Designing a Minibinder for a TIGR04338 Family Metallohydrolase

A surface that mixes exposed backbone, greasy side chains and charges poses a threefold chemical problem: a partner must satisfy the hydrogen bonds, cover the nonpolar patches and accommodate the charges in a single pose. Such a surface, on a TIGR04338 family metallohydrolase from Actinomycetota, was the target of a 91-residue minibinder. All structures and binding outcomes here were predicted by computer, and none was measured.

Target sequence: MTSNAAADDPHRDVVYASENQALPSGGRHFARFADLEAYVESVLAGSWWDREFPAAPIEVQLIRRSRSATFSAAAVDRTGEEAAIWIRDGSWDAVTVVHELAHVGSAQHVASPDPTGPHGQEFATALLLLWREFLGLHAYGALLSGFDDHGVPYRRARLF

Starting binder: GFEREIEALEVAIDIIVFLEQVLENRRKGNKERIREVADSFGEEFKDNDIAKKLFDKVVDAIDDEEKMKKVAKKIKKKFEKLSEDFVLFAV

Folding the sequences together gives this model.
């Protein structure tokens, strides 16, 4: 079974819908790819990341996709040492990179594959934690409400 | 080092996503959406020989369910070894 296949990803659409409803602006926008890279580096080098995702990689390569690309993506080394994040043009914003960082942060704590899917419980928990820390309590509250409304699973114990 | 895997990973992700979007829209009977998906990915793949060949195989199989099953199996097998070392997260 291929990882990340759309047919095996039952929460993908509602996660994206919840993100867009909670913060339709995308949060902070970056005019230069280097500024986006610096933002990601600041998250990965911070004590919060080390505390919340101690087994996740901090060596993450951010890669600009071509203008024709229609989506962003991530890959995580199964040994937990390195990861890559591909960001499409037109999506150089905080919501987009935080989404991919949630994949990186949650990949090492889940038996492979996560029985709830790539946008399931472990991803959703990581995403909520990242939103609370980096995108603000108001946006976080709206995302949490969206997940509750759409039945997106997450670990309540990690949040409350 | 990792640069070679990065290019291979990106190609794998793009082809897998393309295949799944074609399969989903075939199941729904949405021929116009299949055309849009093929046009979008075709532009992305035009400068990568490996991706273009795999893209062409999927397009050639659009109207033949048995051929499509064979093409999908070949694509999954071609990228199976890469998936042993990496977890991939497409959009």
């Amino acid at each position: 079974m291929t990882s990340n296949a759309a047919a095996d990803d039952p929460h993908r659409d509602v996660v994206y819908a919840s993100e867009n409803q909670a913060l339709p602006s995308g949060g902070r926008h970056f005019a230069r790819f280097a500024d986006l890279e610096a933002y990601v580096e600041s998250v990965l080098a911070g004590s919060w990341w080390d505390r919340e995702f101690p087994a996740a990689p901090i060596e993450v390569q951010l890669i600009r996709r071509s203008r024709s690309a229609t989506f962003s993506a991530a890959a995580v080394d199964r040994t937990g040492e390195e990861a890559a994040i591909w960001i499409r043009d037109g999506s150089w914003d905080a919501v987009t990179v935080v989404h991919e960082l949630a994949h990186v942060g949650s990949a090492q704590h889940v038996a492979s594959p996560d029985p709830t899917g790539p946008h399931g419980q472990e991803f959703a928990t990581a995403l909520l934690l990242l939103w609370r820390e980096f995108l603000g309590l108001h946006a976080y509250g709206a995302l949490l409400s969206g997940f509750d409304d759409h039945g997106v699973p997450y670990r309540r114990a990690r949040l409350f | 080092g990792f640069e070679r895997e990065i290019e291979a990973l990106e190609v794998a992700i793009d082809i897998i996503v393309f295949l799944e979007q074609v399969l989903e829209n075939r199941r729904k009977g949405n021929k116009e959406r299949i055309r849009e998906v093929a046009d979008s990915f075709g532009e992305e793949f035009k400068d990568n020989d490996i991706a273009k060949k795999l893209f062409d195989k999927v397009v050639d199989a659009i109207d033949d369910e048995e051929k499509m099953k064979k093409v999908a199996k070949k694509i999954k097998k071609k990228f199976e070894k890469l998936s042993e070392d990496f977890v991939l997260f497409a959009v």

In the starting model, the binder's first helix lay against the target's F71 and W86, while its C-terminal strand paired with the target backbone from S72 to R78. Each mutant was compared with the parent sequence, meaning the best design up to that point.

The first mutant was I6L, in the binder's first helix, where isoleucine touched the target's Q61, I63 and W86. Carrying I6L, the binder was essentially unchanged in predicted binding, and the parent sequence was kept. Leucine lost Q61 but held I63 and W86, suggesting that either aliphatic shape could cover this patch.

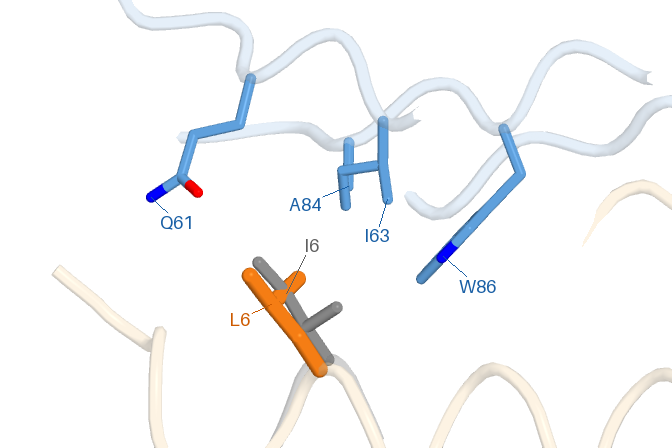
I6L beside target Q61, I63 and W86, with the old side chain gray, the new one orange and target residues blue. Each close-up shows one of several predicted models, with close polar atoms joined by dashes; the text follows the consensus of the predictions, so the two can differ.

F2Y/V87Q/V91G altered both ends of the binder. F2 rested on target E82, A83 and A84; V87 paired with target V76 and touched R78; and the terminal V91 lay against target F71 and S72. Predicted binding stayed about level, and the mutations were dropped. Y2 retained only E82, Q87 added a hydrogen bond to the target's A107 backbone, and the G91 backbone reached target Y16, H99, H103 and H119. Gains and losses may have cancelled.

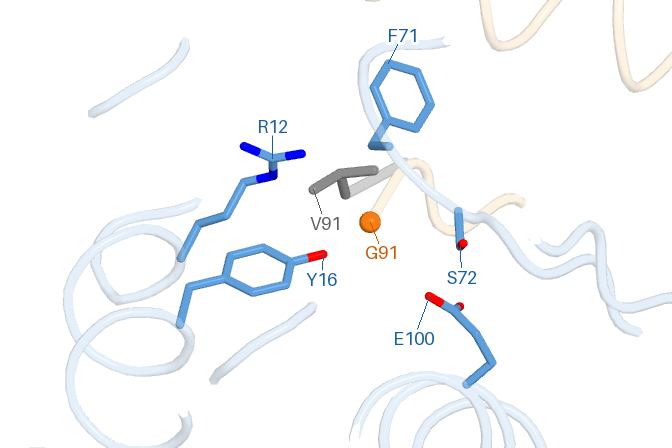
V91G with target R12, Y16, F71, S72 and E100.

V17F enlarged a first-helix residue that touched target F71. This mutation left modelled binding flat and was not retained. Phenylalanine met the same target ring, and its extra bulk apparently added little.

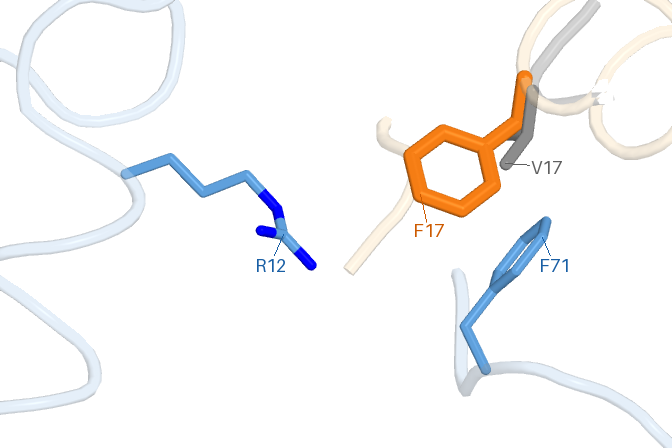
V17F with target R12 and F71.

F41R placed a charge in the second helix, where phenylalanine also touched target F71. As far as predicted binding went, it was neutral, and the parent sequence stood. Arginine gave up that contact and sat near the like-charged target R65. The contacts did not explain this tolerance, though position 41 may have been peripheral.

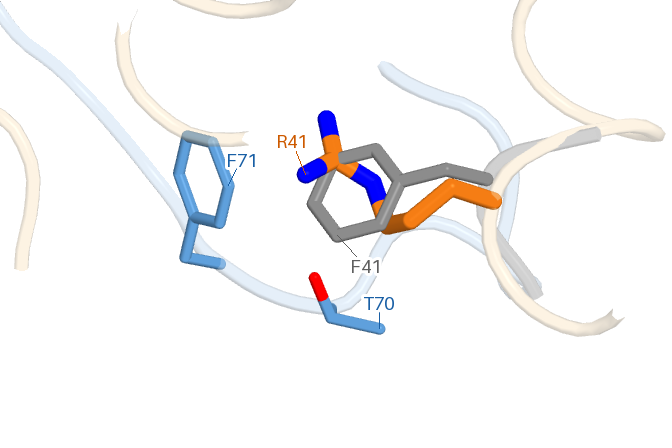
F41R with target T70 and F71.

Next came I16F/E84D/V91G. The binder's I16, in the first helix, had no stable target contact; E84, in the fourth, made a backbone hydrogen bond to target R78; and V91 met target F71 and S72. With these mutations the binder was greatly improved in predicted binding, and it became the parent sequence.

F16 still had no steady partner, and D84 kept the R78 bond. G91 remained paired with target S72 and gained backbone hydrogen bonds to H99, H103 and H119, while the binder's A90 engaged target R12 and F71. Removing the valine side chain plausibly let the chain end settle among the histidines. However, V91G had also appeared in a neutral mutant, and none of these mutations was tested alone, so the credit belonged to the set.

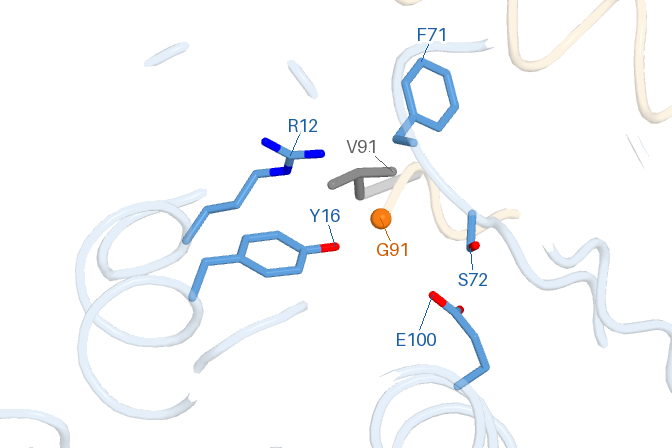
V91G with target R12, Y16, F71, S72 and E100.

I13M/L88N/F89N changed both helix and strand. The binder's I13 touched target F71, A73 and W86, and L88 grazed M1, A74 and A75. F89 paired with target A74 and nestled against H103, A107 and P118. Relative to the parent sequence, predicted binding deteriorated sharply. The model could not place this mutant reliably. Trading nonpolar strand residues for asparagine probably removed useful packing, but the three effects could not be separated.

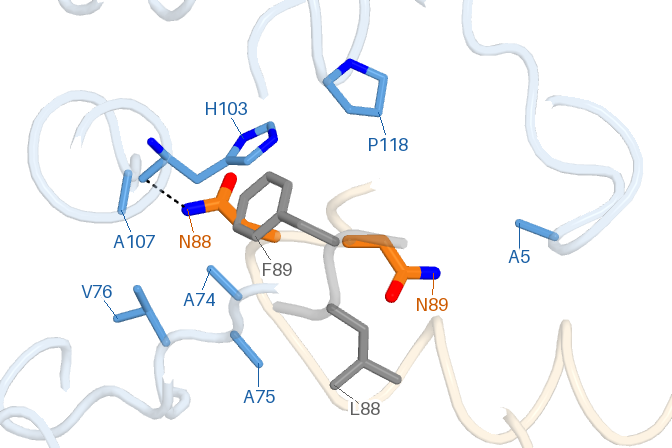
F89N and L88N with target A74, A75, V76, H103, A107 and P118.

A38I enlarged a second-helix alanine that had no lasting contact with the target. This mutation brought computed binding down and was discarded. Isoleucine made no steady contact either, so the interface offered no explanation; the bulkier side chain may have disturbed the binder's own fold.

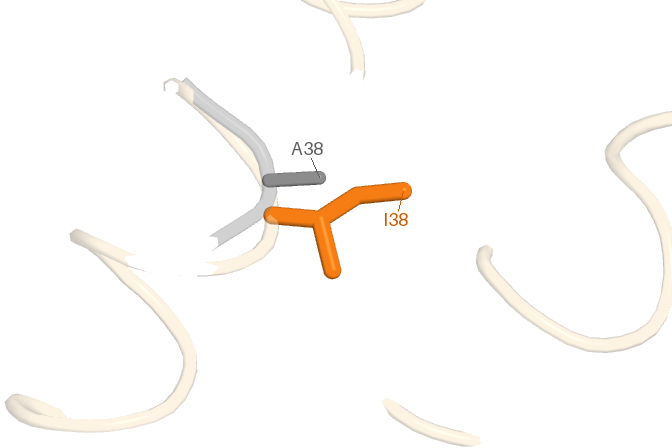
A38I, with no target residue near enough to be drawn.

F2R replaced the N-terminal loop's ring, which lay across target E82, A83 and A84 and made a backbone hydrogen bond to E82. For predicted binding, it was strongly detrimental. Arginine formed salt bridges with target D77 and E82 but left the alanines. Exposed ion pairs compete with water, and these probably could not repay the lost nonpolar contact.

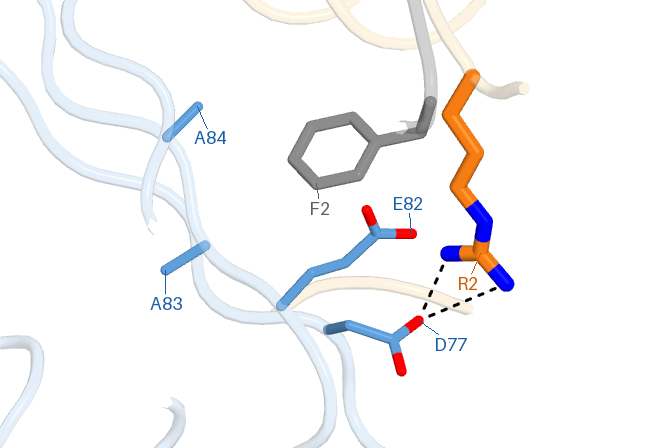
F2R with target D77, E82, A83 and A84.

I13M was then made alone, at the helix position facing target F71, A73 and W86. Carrying it, the binder was severely impaired in predicted binding. Methionine reached the same residues, and the binder's F16 now touched target M1. However, the binder's E10 and E44 lost their salt bridges to target R65, and E10 lost its hydrogen bond to W86. The longer, more flexible side chain may have seated the helix differently. It could thus have accounted for much of the loss in I13M/L88N/F89N, leaving the cost of the asparagines unknown.

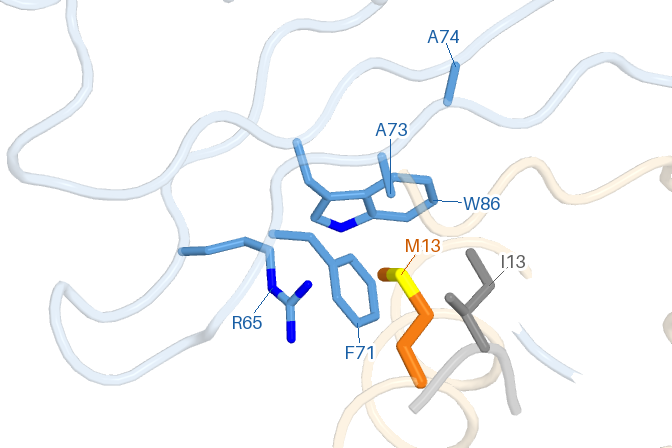
I13M with target R65, F71, A73, A74 and W86.

F86W/L88N/G91L concerned the binder's C-terminal segment. F86 touched target D77, L88 brushed M1, A74 and A75, and the G91 backbone bonded to S72 and the histidines. Modelled binding fell steeply, and no dependable binding arrangement emerged. Leucine may have crowded the chain end, although the larger ring or the polar asparagine could equally have been responsible.

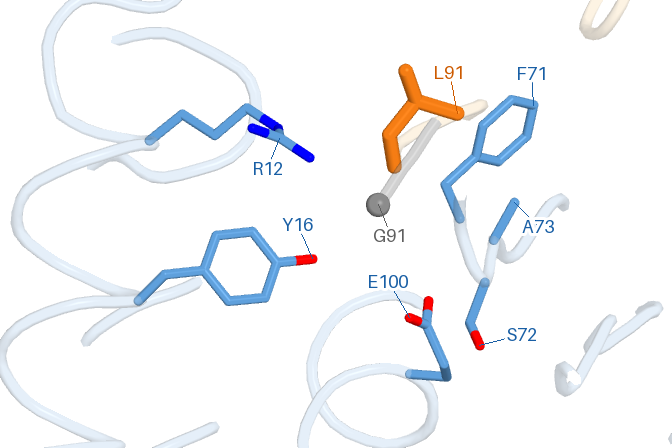
G91L with target R12, Y16, F71, S72, A73 and E100.

L9E put a carboxylate in the first helix, where leucine lay against target W86. This mutation sent predicted binding far below that of the parent sequence. The complex had no well-defined structure, so the reason could only be inferred: burying a charge against a tryptophan ring means shedding water with little compensation.

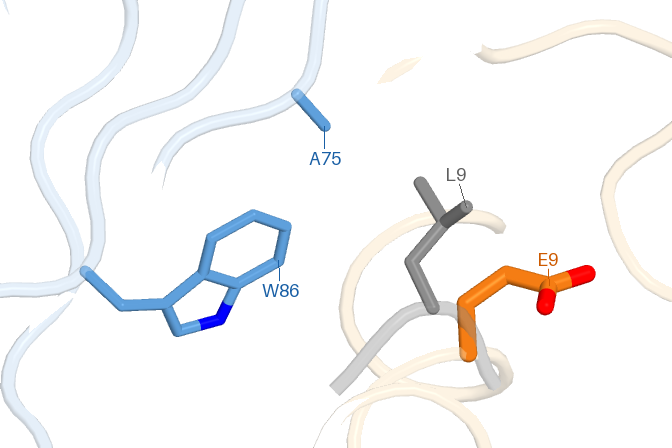
L9E with target A75 and W86.

F2Y, on its own, added a hydroxyl to the ring covering target E82, A83 and A84. As far as predicted binding went, it was highly unfavorable. Tyrosine hydrogen-bonded to target D77 and still touched E82, but left both alanines, and the salt bridge from binder E10 to target R65 disappeared. Like arginine, it seemed to exchange nonpolar packing for a less useful polar contact. Its earlier appearance in a neutral mutant had involved other mutations and a different parent sequence.

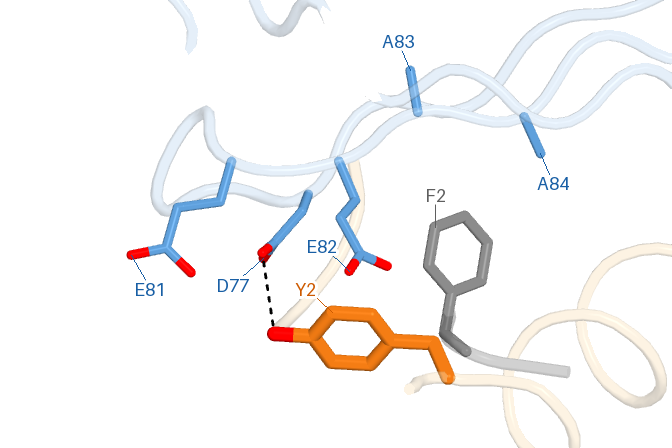
F2Y with target D77, E81, E82, A83 and A84.

G1S changed the binder's first residue, which only skimmed target E82. With serine there, the binder was improved in predicted binding and became the new parent sequence. S1 had no steady target contact, so the contacts did not explain the gain. Serine is less flexible than glycine and might have steadied the loop.

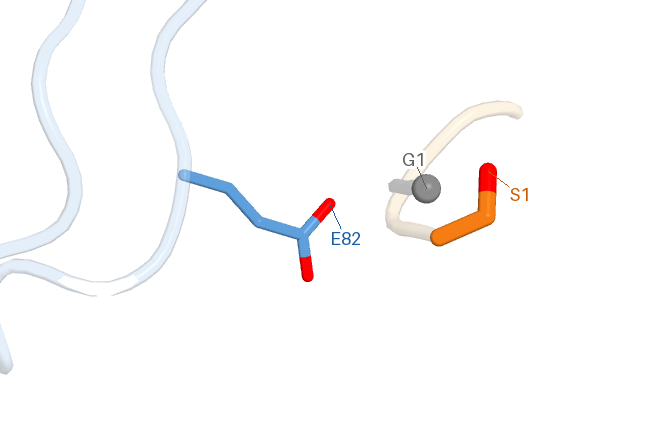
G1S with target E82.

F2R was repeated in this background, where F2 still covered target E82, A83 and A84. Predicted binding again deteriorated greatly. Arginine formed a salt bridge with E82 but abandoned the alanines, while the binder's I6 lost target Q61 and L9 lost target A75. The phenyl ring therefore appeared to help position the adjoining helix.

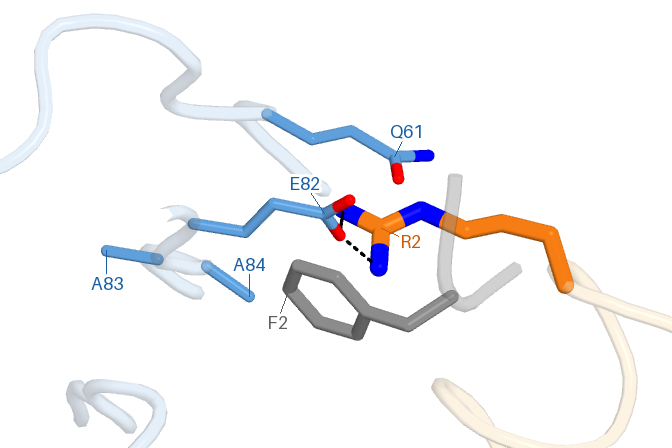
F2R with target Q61, E82, A83 and A84.

F2I/E10Y/I13L changed the loop and first helix together. F2 covered target E82 through A84, E10 made a salt bridge to target R65 and a hydrogen bond to W86, and I13 met target F71, A73 and W86. These mutations drove computed binding far down. The binder shifted: I2 scarcely reached E82, Y10 touched W86 without either polar bond, and L13 added R65 to its neighbors. The binder's I6, L9 and E44 lost target I63, A75 and R65, respectively. Weaker packing and lost charge pairing probably both contributed, but no single mutation could be blamed.

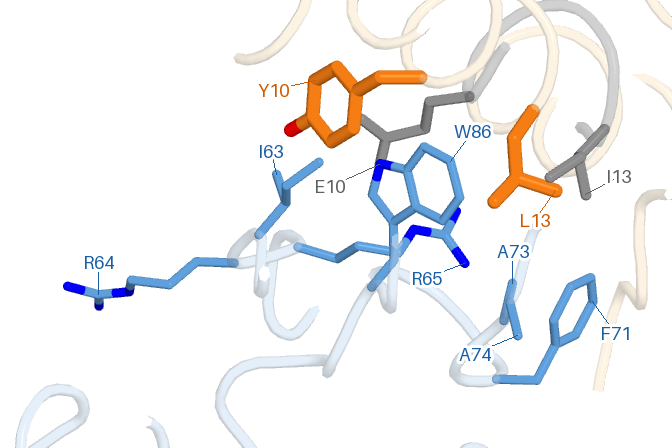
I13L and E10Y with target I63, R65, F71, A73 and W86.

S83T/D85K/V87N altered the junction of the fourth helix and the strand. The binder's S83 and D85 made backbone hydrogen bonds with target R78, while V87 paired with V76 and leaned on R78. The combination was very detrimental to predicted binding. The backbone bonds survived, and N87 added hydrogen bonds to target R78 and A107, yet the binder's L9 lost target A75 and I13 lost A73. Lysine near R78 may have been repulsive, or asparagine less suited than valine to a strand.

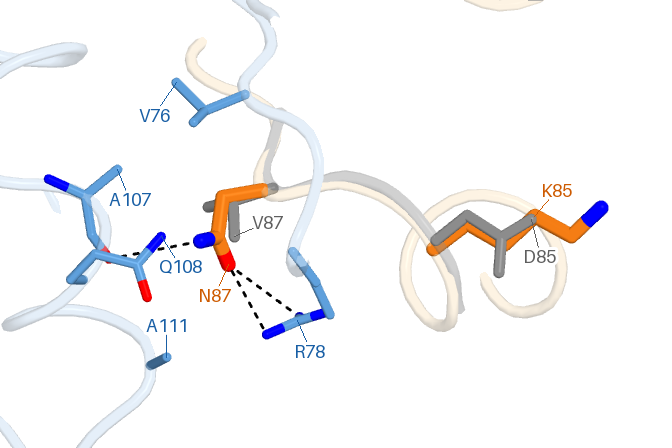
V87N and D85K with target V76, R78 and A107.

The best design overall was therefore the starting binder with G1S/I16F/E84D/V91G. Its predicted binding was far better than at the start, and its interface was modelled with confidence.

Final binder: SFEREIEALEVAIDIFVFLEQVLENRRKGNKERIREVADSFGEEFKDNDIAKKLFDKVVDAIDDEEKMKKVAKKIKKKFEKLSDDFVLFAG

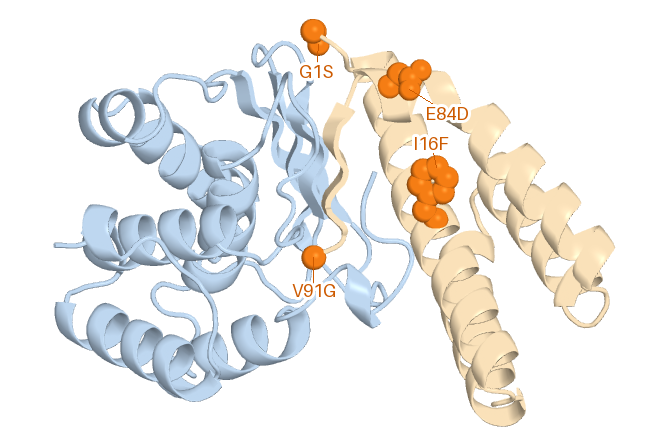
The final complex, with the target pale blue, the binder pale orange and the side chains that differ from the start as orange spheres.

The predictions favored a nonpolar binder face: phenylalanine at position 2 over the target's A83 and A84, isoleucine or leucine at 6, leucine at 9 against target W86, and isoleucine at 13 between target F71 and W86. Binder positions 17 and 41 tolerated the substitutions tried. The favored models also paired the acidic binder residues E10, D14 and E44 with target R65, and ran a nonpolar strand along target S72 to R78, with binder F89 against target H103, A107 and P118 and a terminal glycine near the histidines. The choices to avoid, on these predictions, were arginine or tyrosine at 2, glutamate at 9, methionine at 13 and isoleucine at 38, with caution over polar strand substitutions, which were tested only in combination. New hydrogen bonds and salt bridges did not improve predicted binding when nonpolar packing was lost along with them.